Reading a minibinder's interface with a bacterial toxin

The starting design was a small helical binder of 73 residues, set against the cytotoxic translational repressor of a bacterial toxin-antitoxin stability system.

Target sequence: MNWTIKITNKAAKQVDKLPKSAKATLLLLLRDIERNGPSTSGSWKNYGKLKGMIGDKRHCHLMKGKPTYVCCWEVIDKQVKLIEVYYVGTHEKAPY

Starting binder sequence: QLEKLLEDSDLSDEEFDKYIDKVLDIADEWKKKHGKPMTKEAFIKAYKKIKSKGNDEEAIVLKIYYMAYLENQ

In silico complex, binder last:
């Protein structure tokens, strides 16, 4: 039942720049997605589908604050259970 | 401050990943038993239990998960 998560080179560099608490939250979120799928376990109230975009894109806040950090991923293929993280950064600069 | 607690811990990346799975097991087992995501009260109860057993590193990672839950309200 495990999903495979890939990360773009851009998003991987963004992870390296996260505050430690936001990175810790991201690791919990991604592990939850691996175990429970792209909709998560349901413990993430700020999880949502991104509407009006090409592809099945989802997001979740990593932490509130100044700034607020978010993670964006796309469901690439439900049959092979493949997800791609394509943005990890501030809500202000998020591609949505 | 959560950031400082993480910096003061001596957890390796591998140890942190190990405790992530343990705390997600707690949440997944709770959800399976109760048919809904783990509640605030359940997080607090689990945290107190882990602390009482002296498992400080696991408790820190569970607290991170609980704080992420609060920040996502």
């Amino acid at each position: 039942m495990n999903w495979t998560i890939k990360i773009t080179n851009k998003a991987a560099k963004q992870v390296d720049k996260l505050p430690k608490s936001a990175k810790a939250t991201l690791l919990l979120l991604l592990r939850d997605i691996e175990r429970n799928g792209p909709s998560t376990s349901g413990s993430w109230k700020n999880y949502g589908k991104l509407k009006g975009m090409i592809g099945d894109k989802r997001h979740c806040h990593l932490m509130k604050g100044k700034p607020t950090y978010v993670c964006c991923w796309e469901v690439i293929d439900k049959q092979v259970k493949l997800i791609e993280v394509y943005y990890v950064g501030t809500h202000e600069k998020a591609p949505y | 401050q959560l950031e400082k607690l993480l910096e003061d811990s001596d957890l390796s990346d591998e140890e942190f990943d190990k405790y992530i799975d343990k705390v997600l097991d707690i949440a997944d087992e709770w959800k399976k038993k109760h048919g809904k995501p783990m509640t605030k009260e359940a997080f607090i109860k689990a945290y107190k239990k882990i602390k009482s057993k002296g498992n400080d590193e696991e408790a820190i990672v569970l607290k991170i998960y609980y704080m992420a839950y609060l920040e996502n309200q």

The binder's second helix lay along a target helix, with binder Phe16, Ile20 and Leu24 covering a stretch from target Ala24 to Arg35. Binder Asp21, Asp25 and Asp28 formed salt bridges with target Arg35, and Asp21 also reached Arg31. The first helix met target Lys20 and Ser21, while the fourth helix and tail ran past target Thr25 and Leu28 to the loop around Trp44.

All structures and binding changes here came from computational modelling, and none was measured. Each trial made one substitution in the best design so far and was compared with that design.

The L24M variant was predicted to bind about as well as the starting design. Binder Leu24, in the second helix, had rested against target Arg31 and Arg35. Methionine kept both contacts and also reached target Leu28, although the binder's tail lost some of its hold. Either flexible or branched hydrophobic side chains seemed able to cover the arginines' carbon stems. Leucine stayed.

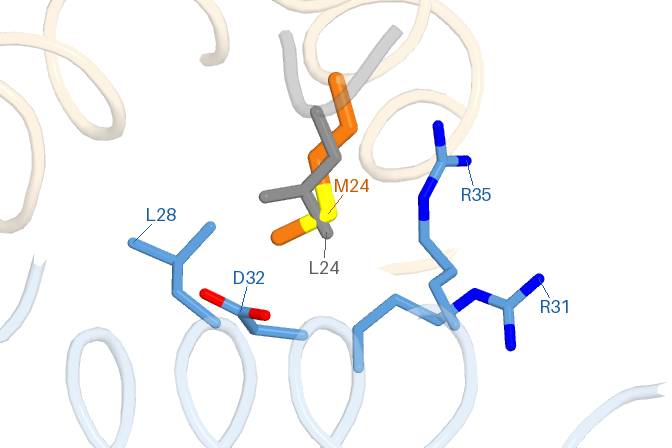
The L24M substitution beside target Leu28, Arg31, Asp32 and Arg35, with the old side chain gray, the new one orange and target residues blue. In every panel, a dashed line is a polar contact in that particular model; only those that persist from model to model count as bonds in the text.

Variant D13L showed a predicted gain in affinity. Binder Asp13, early in the second helix, had made no lasting contact, whereas leucine settled against target Lys20, Lys23 and Ala24. The backbone of binder Leu11 also gained a hydrogen bond to Lys20, while binder Ala68 slipped off target Thr25. Lysine carries its charge at the end of a long hydrocarbon chain, so leucine probably helped by covering those chains and the neighboring alanine. D13L was carried forward.

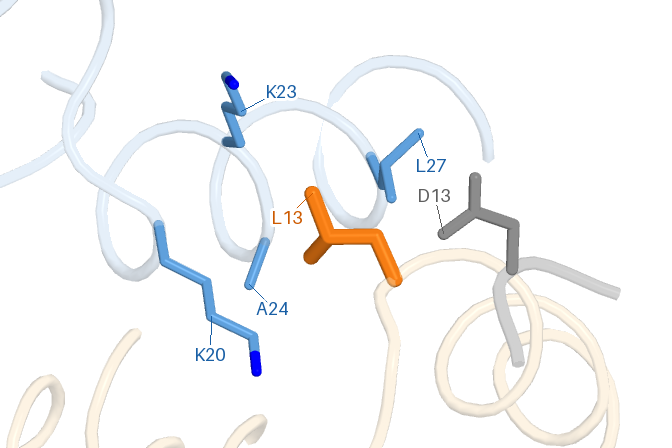
The D13L substitution with target Lys20, Lys23, Ala24 and Leu27.

With E3R, the modelled binder was far looser than the best design so far. Binder Glu3, in the first helix, had hydrogen-bonded to both the side chain and backbone of target Ser21. Arginine still touched the serine but made neither bond. Ser21 lies near the start of a helix, where exposed backbone NH groups welcome an acceptor such as glutamate, and arginine is a donor. Glutamate was kept.

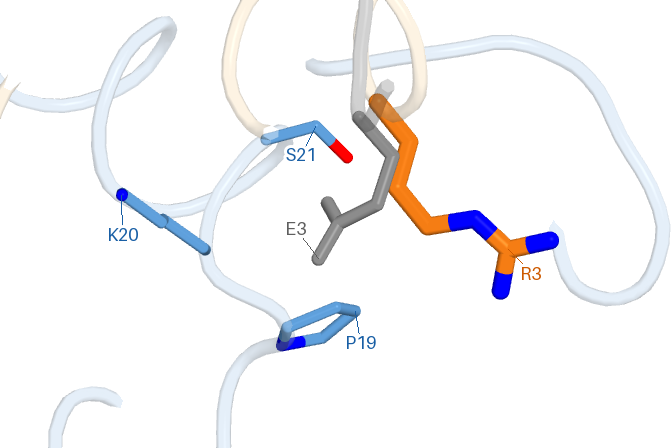
The E3R substitution with target Pro19, Lys20 and Ser21.

D21Q pushed predicted binding sharply downward. In the middle of the second helix, binder Asp21 had formed salt bridges with target Arg31 and Arg35. Glutamine hydrogen-bonded to Arg35 but had no charge to pair with either. Binder Asp17 took up a salt bridge with Arg31, while binder Leu13 and Phe16 lost some packing. A neutral hydrogen bond was apparently a poor replacement for an acid between the arginines, and Asp21 remained.

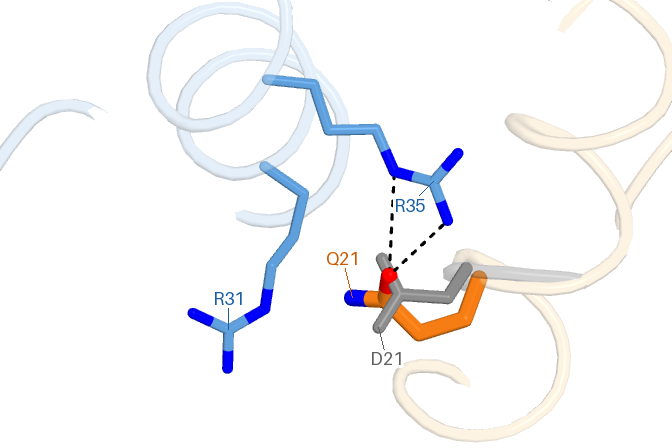
The D21Q substitution with target Arg31 and Arg35.

According to the prediction, the D28E variant bound much like the best design so far. Farther along the second helix, binder Asp28 had paired with target Arg35. The longer glutamate preserved that salt bridge and hydrogen-bonded to target Asn36, but brought its negative charge close to target Asp32. The attraction and repulsion may have offset each other. The substitution was not adopted.

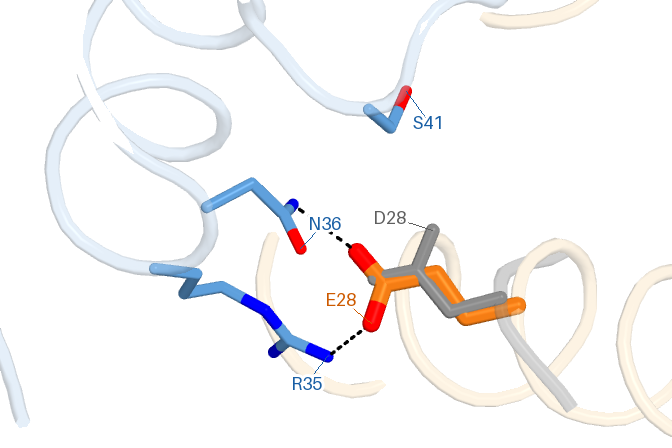
The D28E substitution with target Arg35, Asn36 and Ser41.

The L2S variant was computed to be about level with the best design so far. Binder Leu2, at the tip of the first helix, had leaned on target Ser21, which the smaller serine only grazed. With small shifts elsewhere also making no net difference, this peripheral contact seemed to contribute little. Leu2 was left in place.

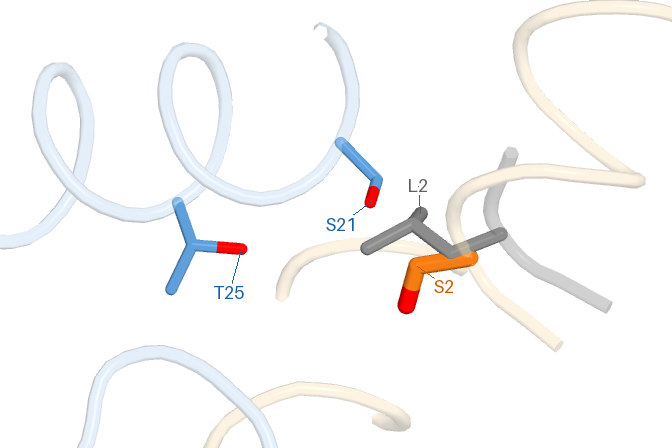
The L2S substitution with target Ser21 and Thr25.

Variant F16R showed a large predicted loss in affinity. Binder Phe16, in the second helix, had covered target Ala24, Leu27 and Leu28. Arginine found no stable contact, and binder Glu3 and Leu6 lost packing around target Lys20 and Ser21. This nonpolar patch offers a charged group nothing in return for shedding its water, and removing the ring may also have unsettled the first helix. Phenylalanine stayed.

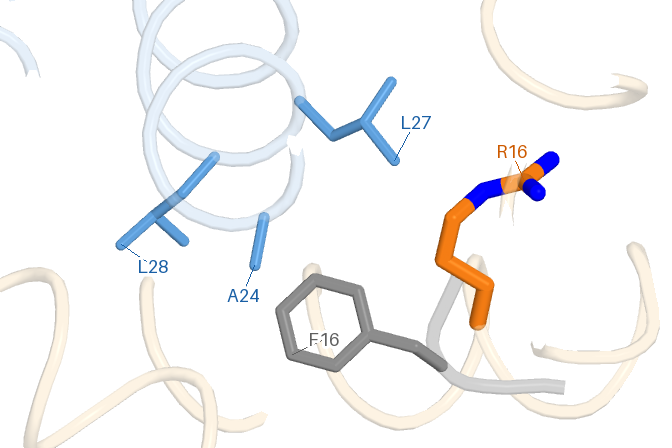
The F16R substitution with target Ala24, Leu27 and Leu28.

With Y65I, the modelled binder was looser than the best design so far. Binder Tyr65, in the fourth helix, had touched target Leu28, and isoleucine did too. Binder Tyr69 gained contact with target Trp44, while binder Asn72 lost hydrogen bonds to target Asn46 and His61. Those same bonds had disappeared with L24M at no evident cost, so the contacts did not clearly explain the decline. Tyrosine was retained.

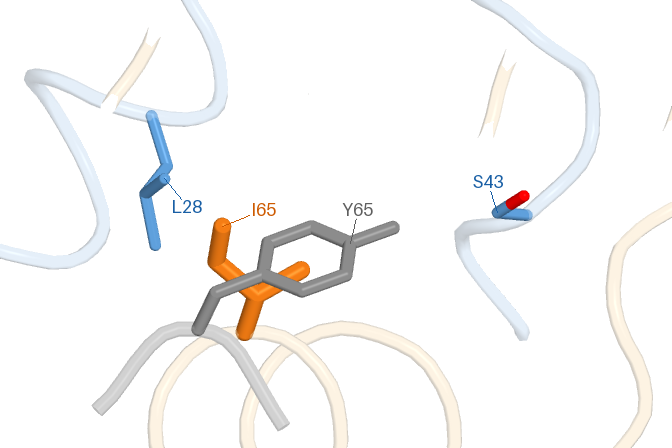
The Y65I substitution with target Leu28 and Ser43.

D21R drove predicted binding far downward. The salt bridges from binder Asp21 vanished, and the new arginine placed a positive charge near target Arg31. The backbone hydrogen bond to target Arg35 survived, and binder Asp17 again paired with Arg31. Since neutral glutamine had also fared badly, losing the acid was probably the main problem, whatever repulsion added. Asp21 stayed.

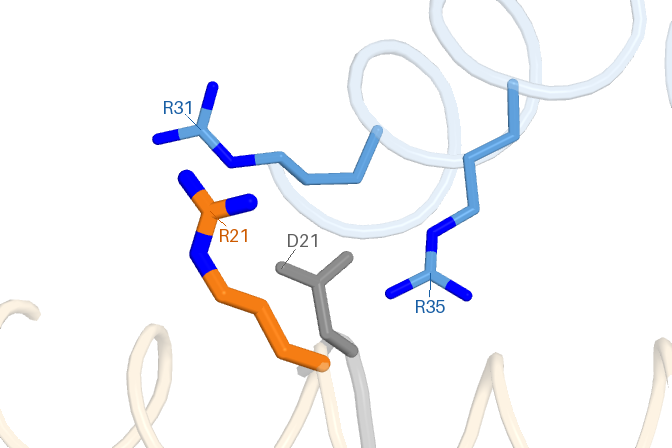
The D21R substitution with target Arg31 and Arg35.

According to the prediction, the E71A variant bound far worse than the best design so far. Binder Glu71, at the end of the fourth helix, had only brushed target Asn46, Met63 and Lys64. Alanine made no persistent contact, and binder Asn72 drew away from Asn46. A longer-range attraction to Lys64 might have mattered, but such faint contacts did not account for so large a loss. Glutamate was kept.

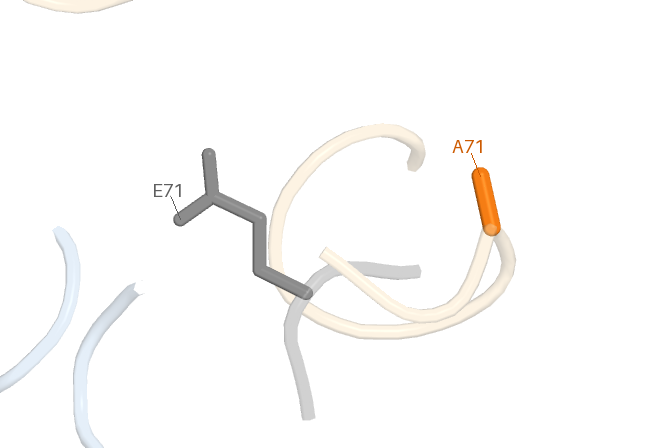
The E71A substitution, with the old binder laid onto the new pose and no target residue close enough to draw.

The I20Y variant was predicted to be a much weaker binder than the best design so far. Binder Ile20, in the second helix, had nestled among target Leu27, Leu28 and Arg31. With tyrosine, the binder could not be placed reliably on the target, so there were no new contacts to interpret. A plausible reading is that the large ring and its hydroxyl did not fit the space that isoleucine filled. Ile20 remained.

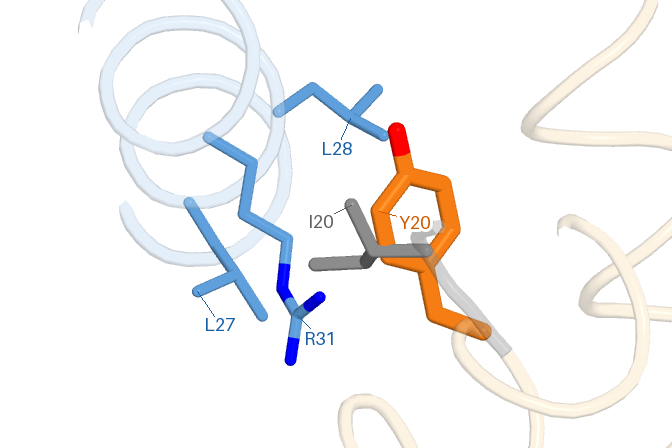
The I20Y substitution with target Leu27, Leu28 and Arg31.

Variant E3M showed a predicted loss in affinity. Like arginine before it, methionine touched target Ser21 without the hydrogen bonds that binder Glu3 had made. Binder Leu6 also lost contact with that serine. Both replacements pointed to the value of an acidic acceptor here, and the steeper loss with arginine may have reflected its positive charge near target Lys20. The substitution was dropped.

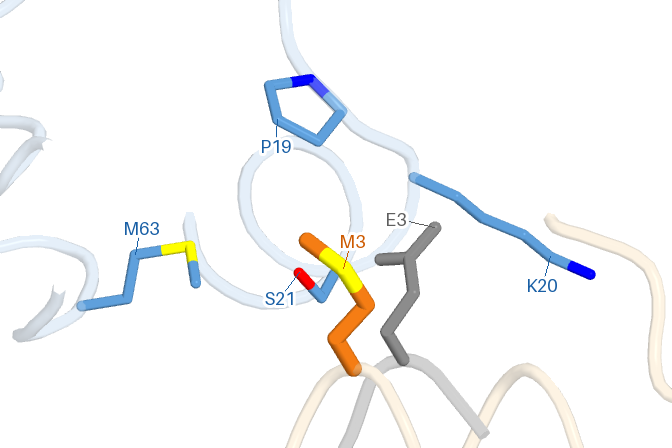
The E3M substitution with target Pro19, Lys20, Ser21 and Met63.

With A68R, the modelled binder was looser than the best design so far. Binder Ala68, in the fourth helix, had sat at the fringe of target Thr25 and Leu28. Arginine reached target Ser43 and Trp44 and hydrogen-bonded to the Ser43 backbone, while binder Tyr69 lost its contact with Ser43. The added contacts brought no net benefit, perhaps because a bulky, charged side chain was costly to accommodate. Alanine stayed.

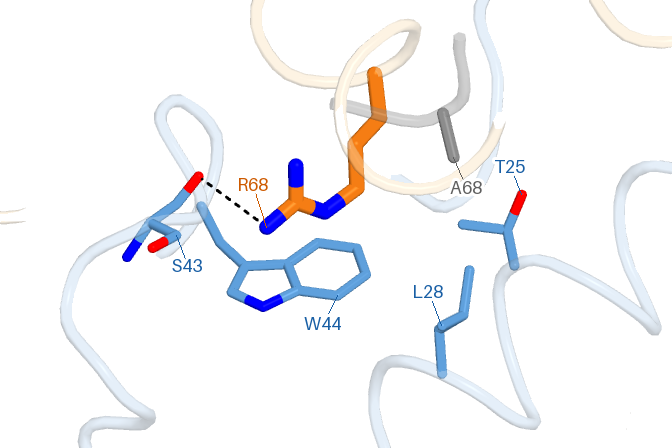
The A68R substitution with target Thr25, Leu28, Ser43 and Trp44.

D21H pushed predicted binding downward. Histidine hydrogen-bonded to target Arg35 but lacked the salt bridges of binder Asp21, and binder Asp17 once more engaged target Arg31. The contacts did not show why histidine cost less than glutamine. Still, every replacement tried here removed the negative charge and lowered predicted affinity, so aspartate was kept.

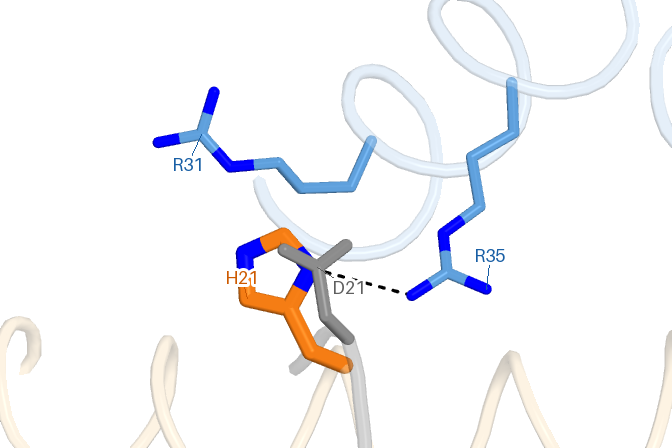
The D21H substitution with target Arg31 and Arg35.

According to the prediction, the Y69Q variant bound better than the best design so far. Binder Tyr69, in the fourth helix, had simply rested on target Ser43. Glutamine hydrogen-bonded to the Ser43 backbone, lay against Ser43 and Trp44, and formed a backbone-to-backbone hydrogen bond with target Lys45. Binder Ala68 regained target Thr25, though binder Asn72 lost a hydrogen bond and binder Asp28 came near target Asp32. A slim amide probably suited the loop's exposed backbone better than a ring did. Y69Q joined D13L in the best design so far.

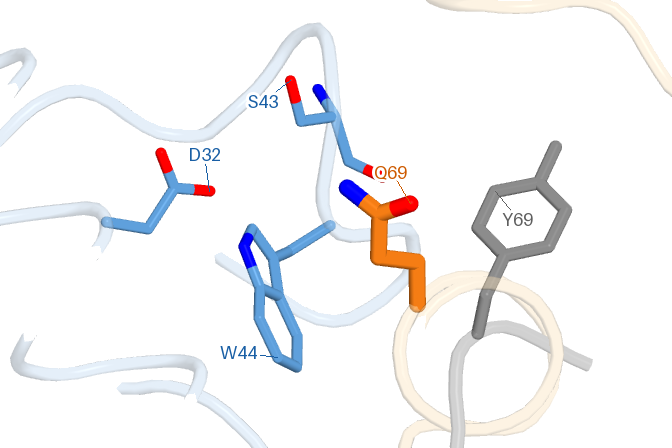
The Y69Q substitution with target Asp32, Ser43 and Trp44.

The D28Q variant was predicted to be a weaker binder than the best design so far. Binder Asp28 now had a salt bridge to target Arg35 and a hydrogen bond to Asn36, despite the like charge of target Asp32 nearby. Glutamine removed that repulsion and hydrogen-bonded to both partners, but gave up the salt bridge, and binder Leu24, Ala68 and Gln69 lost some packing. Since glutamate had been tolerated earlier, the negative charge seemed worth more than the repulsion cost. Aspartate stayed.

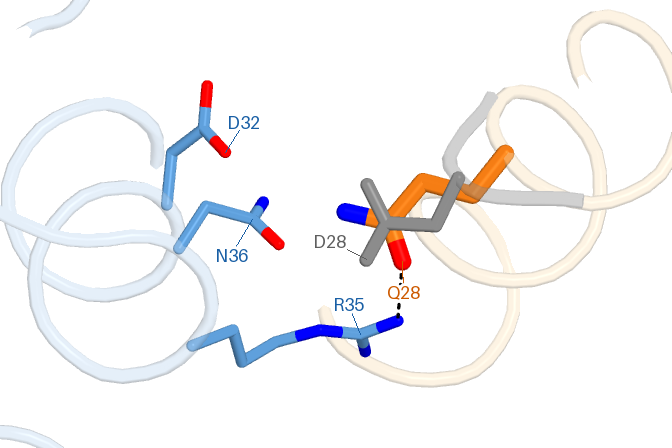
The D28Q substitution with target Asp32, Arg35 and Asn36.

Variant K31F showed essentially no predicted change in affinity. Binder Lys31, late in the second helix, had no dependable contact in the best design so far. Phenylalanine lay against target Ser41 and Gly42, but these small loop residues probably offered little nonpolar surface to bury. Lysine was retained.

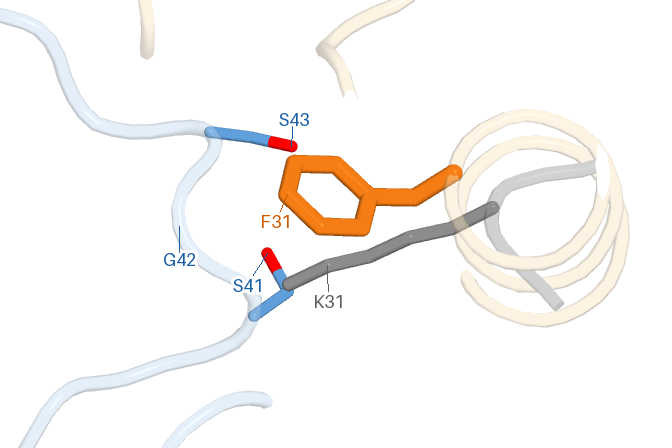
The K31F substitution with target Ser41, Gly42 and Ser43.

The best design overall was D13L/Y69Q. It was predicted to bind far better than the starting design, and its interface was modelled with confidence.

Final binder sequence: QLEKLLEDSDLSLEEFDKYIDKVLDIADEWKKKHGKPMTKEAFIKAYKKIKSKGNDEEAIVLKIYYMAQLENQ

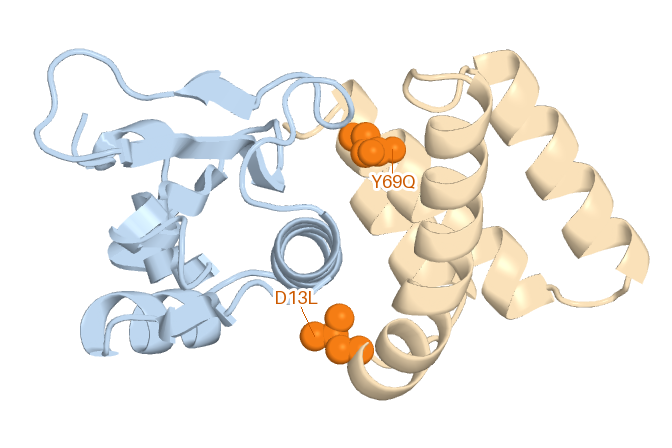
The final complex, with the target pale blue, the binder pale orange and the side chains that differ from the start as orange spheres.

For this target, the predictions favor a hydrophobic strip beside an acidic one. Binder Leu13, Phe16 and Ile20 covered the target helix from Lys20 to Arg31, and leucine or methionine served at position 24. Acids at binder positions 21 and 28 paired with the target's arginines, with either aspartate or glutamate suiting 28. Binder Asp25 also paired with Arg35 but was never varied.

At the edges, the predictions favor glutamate at binder position 3, although its hydrogen bonds to target Ser21 were absent from the final model, and glutamine at 69 for the loop from target Ser43 to Lys45. They also favor a small residue at 68 and keeping Tyr65 and Glu71, the last two for unclear reasons. Positions 2 and 31 tolerated the changes tried. The things to avoid are neutralizing the acids at 3, 21 and 28, putting a bulky ring at 20, and placing arginine at 3, 16, 21 or 68.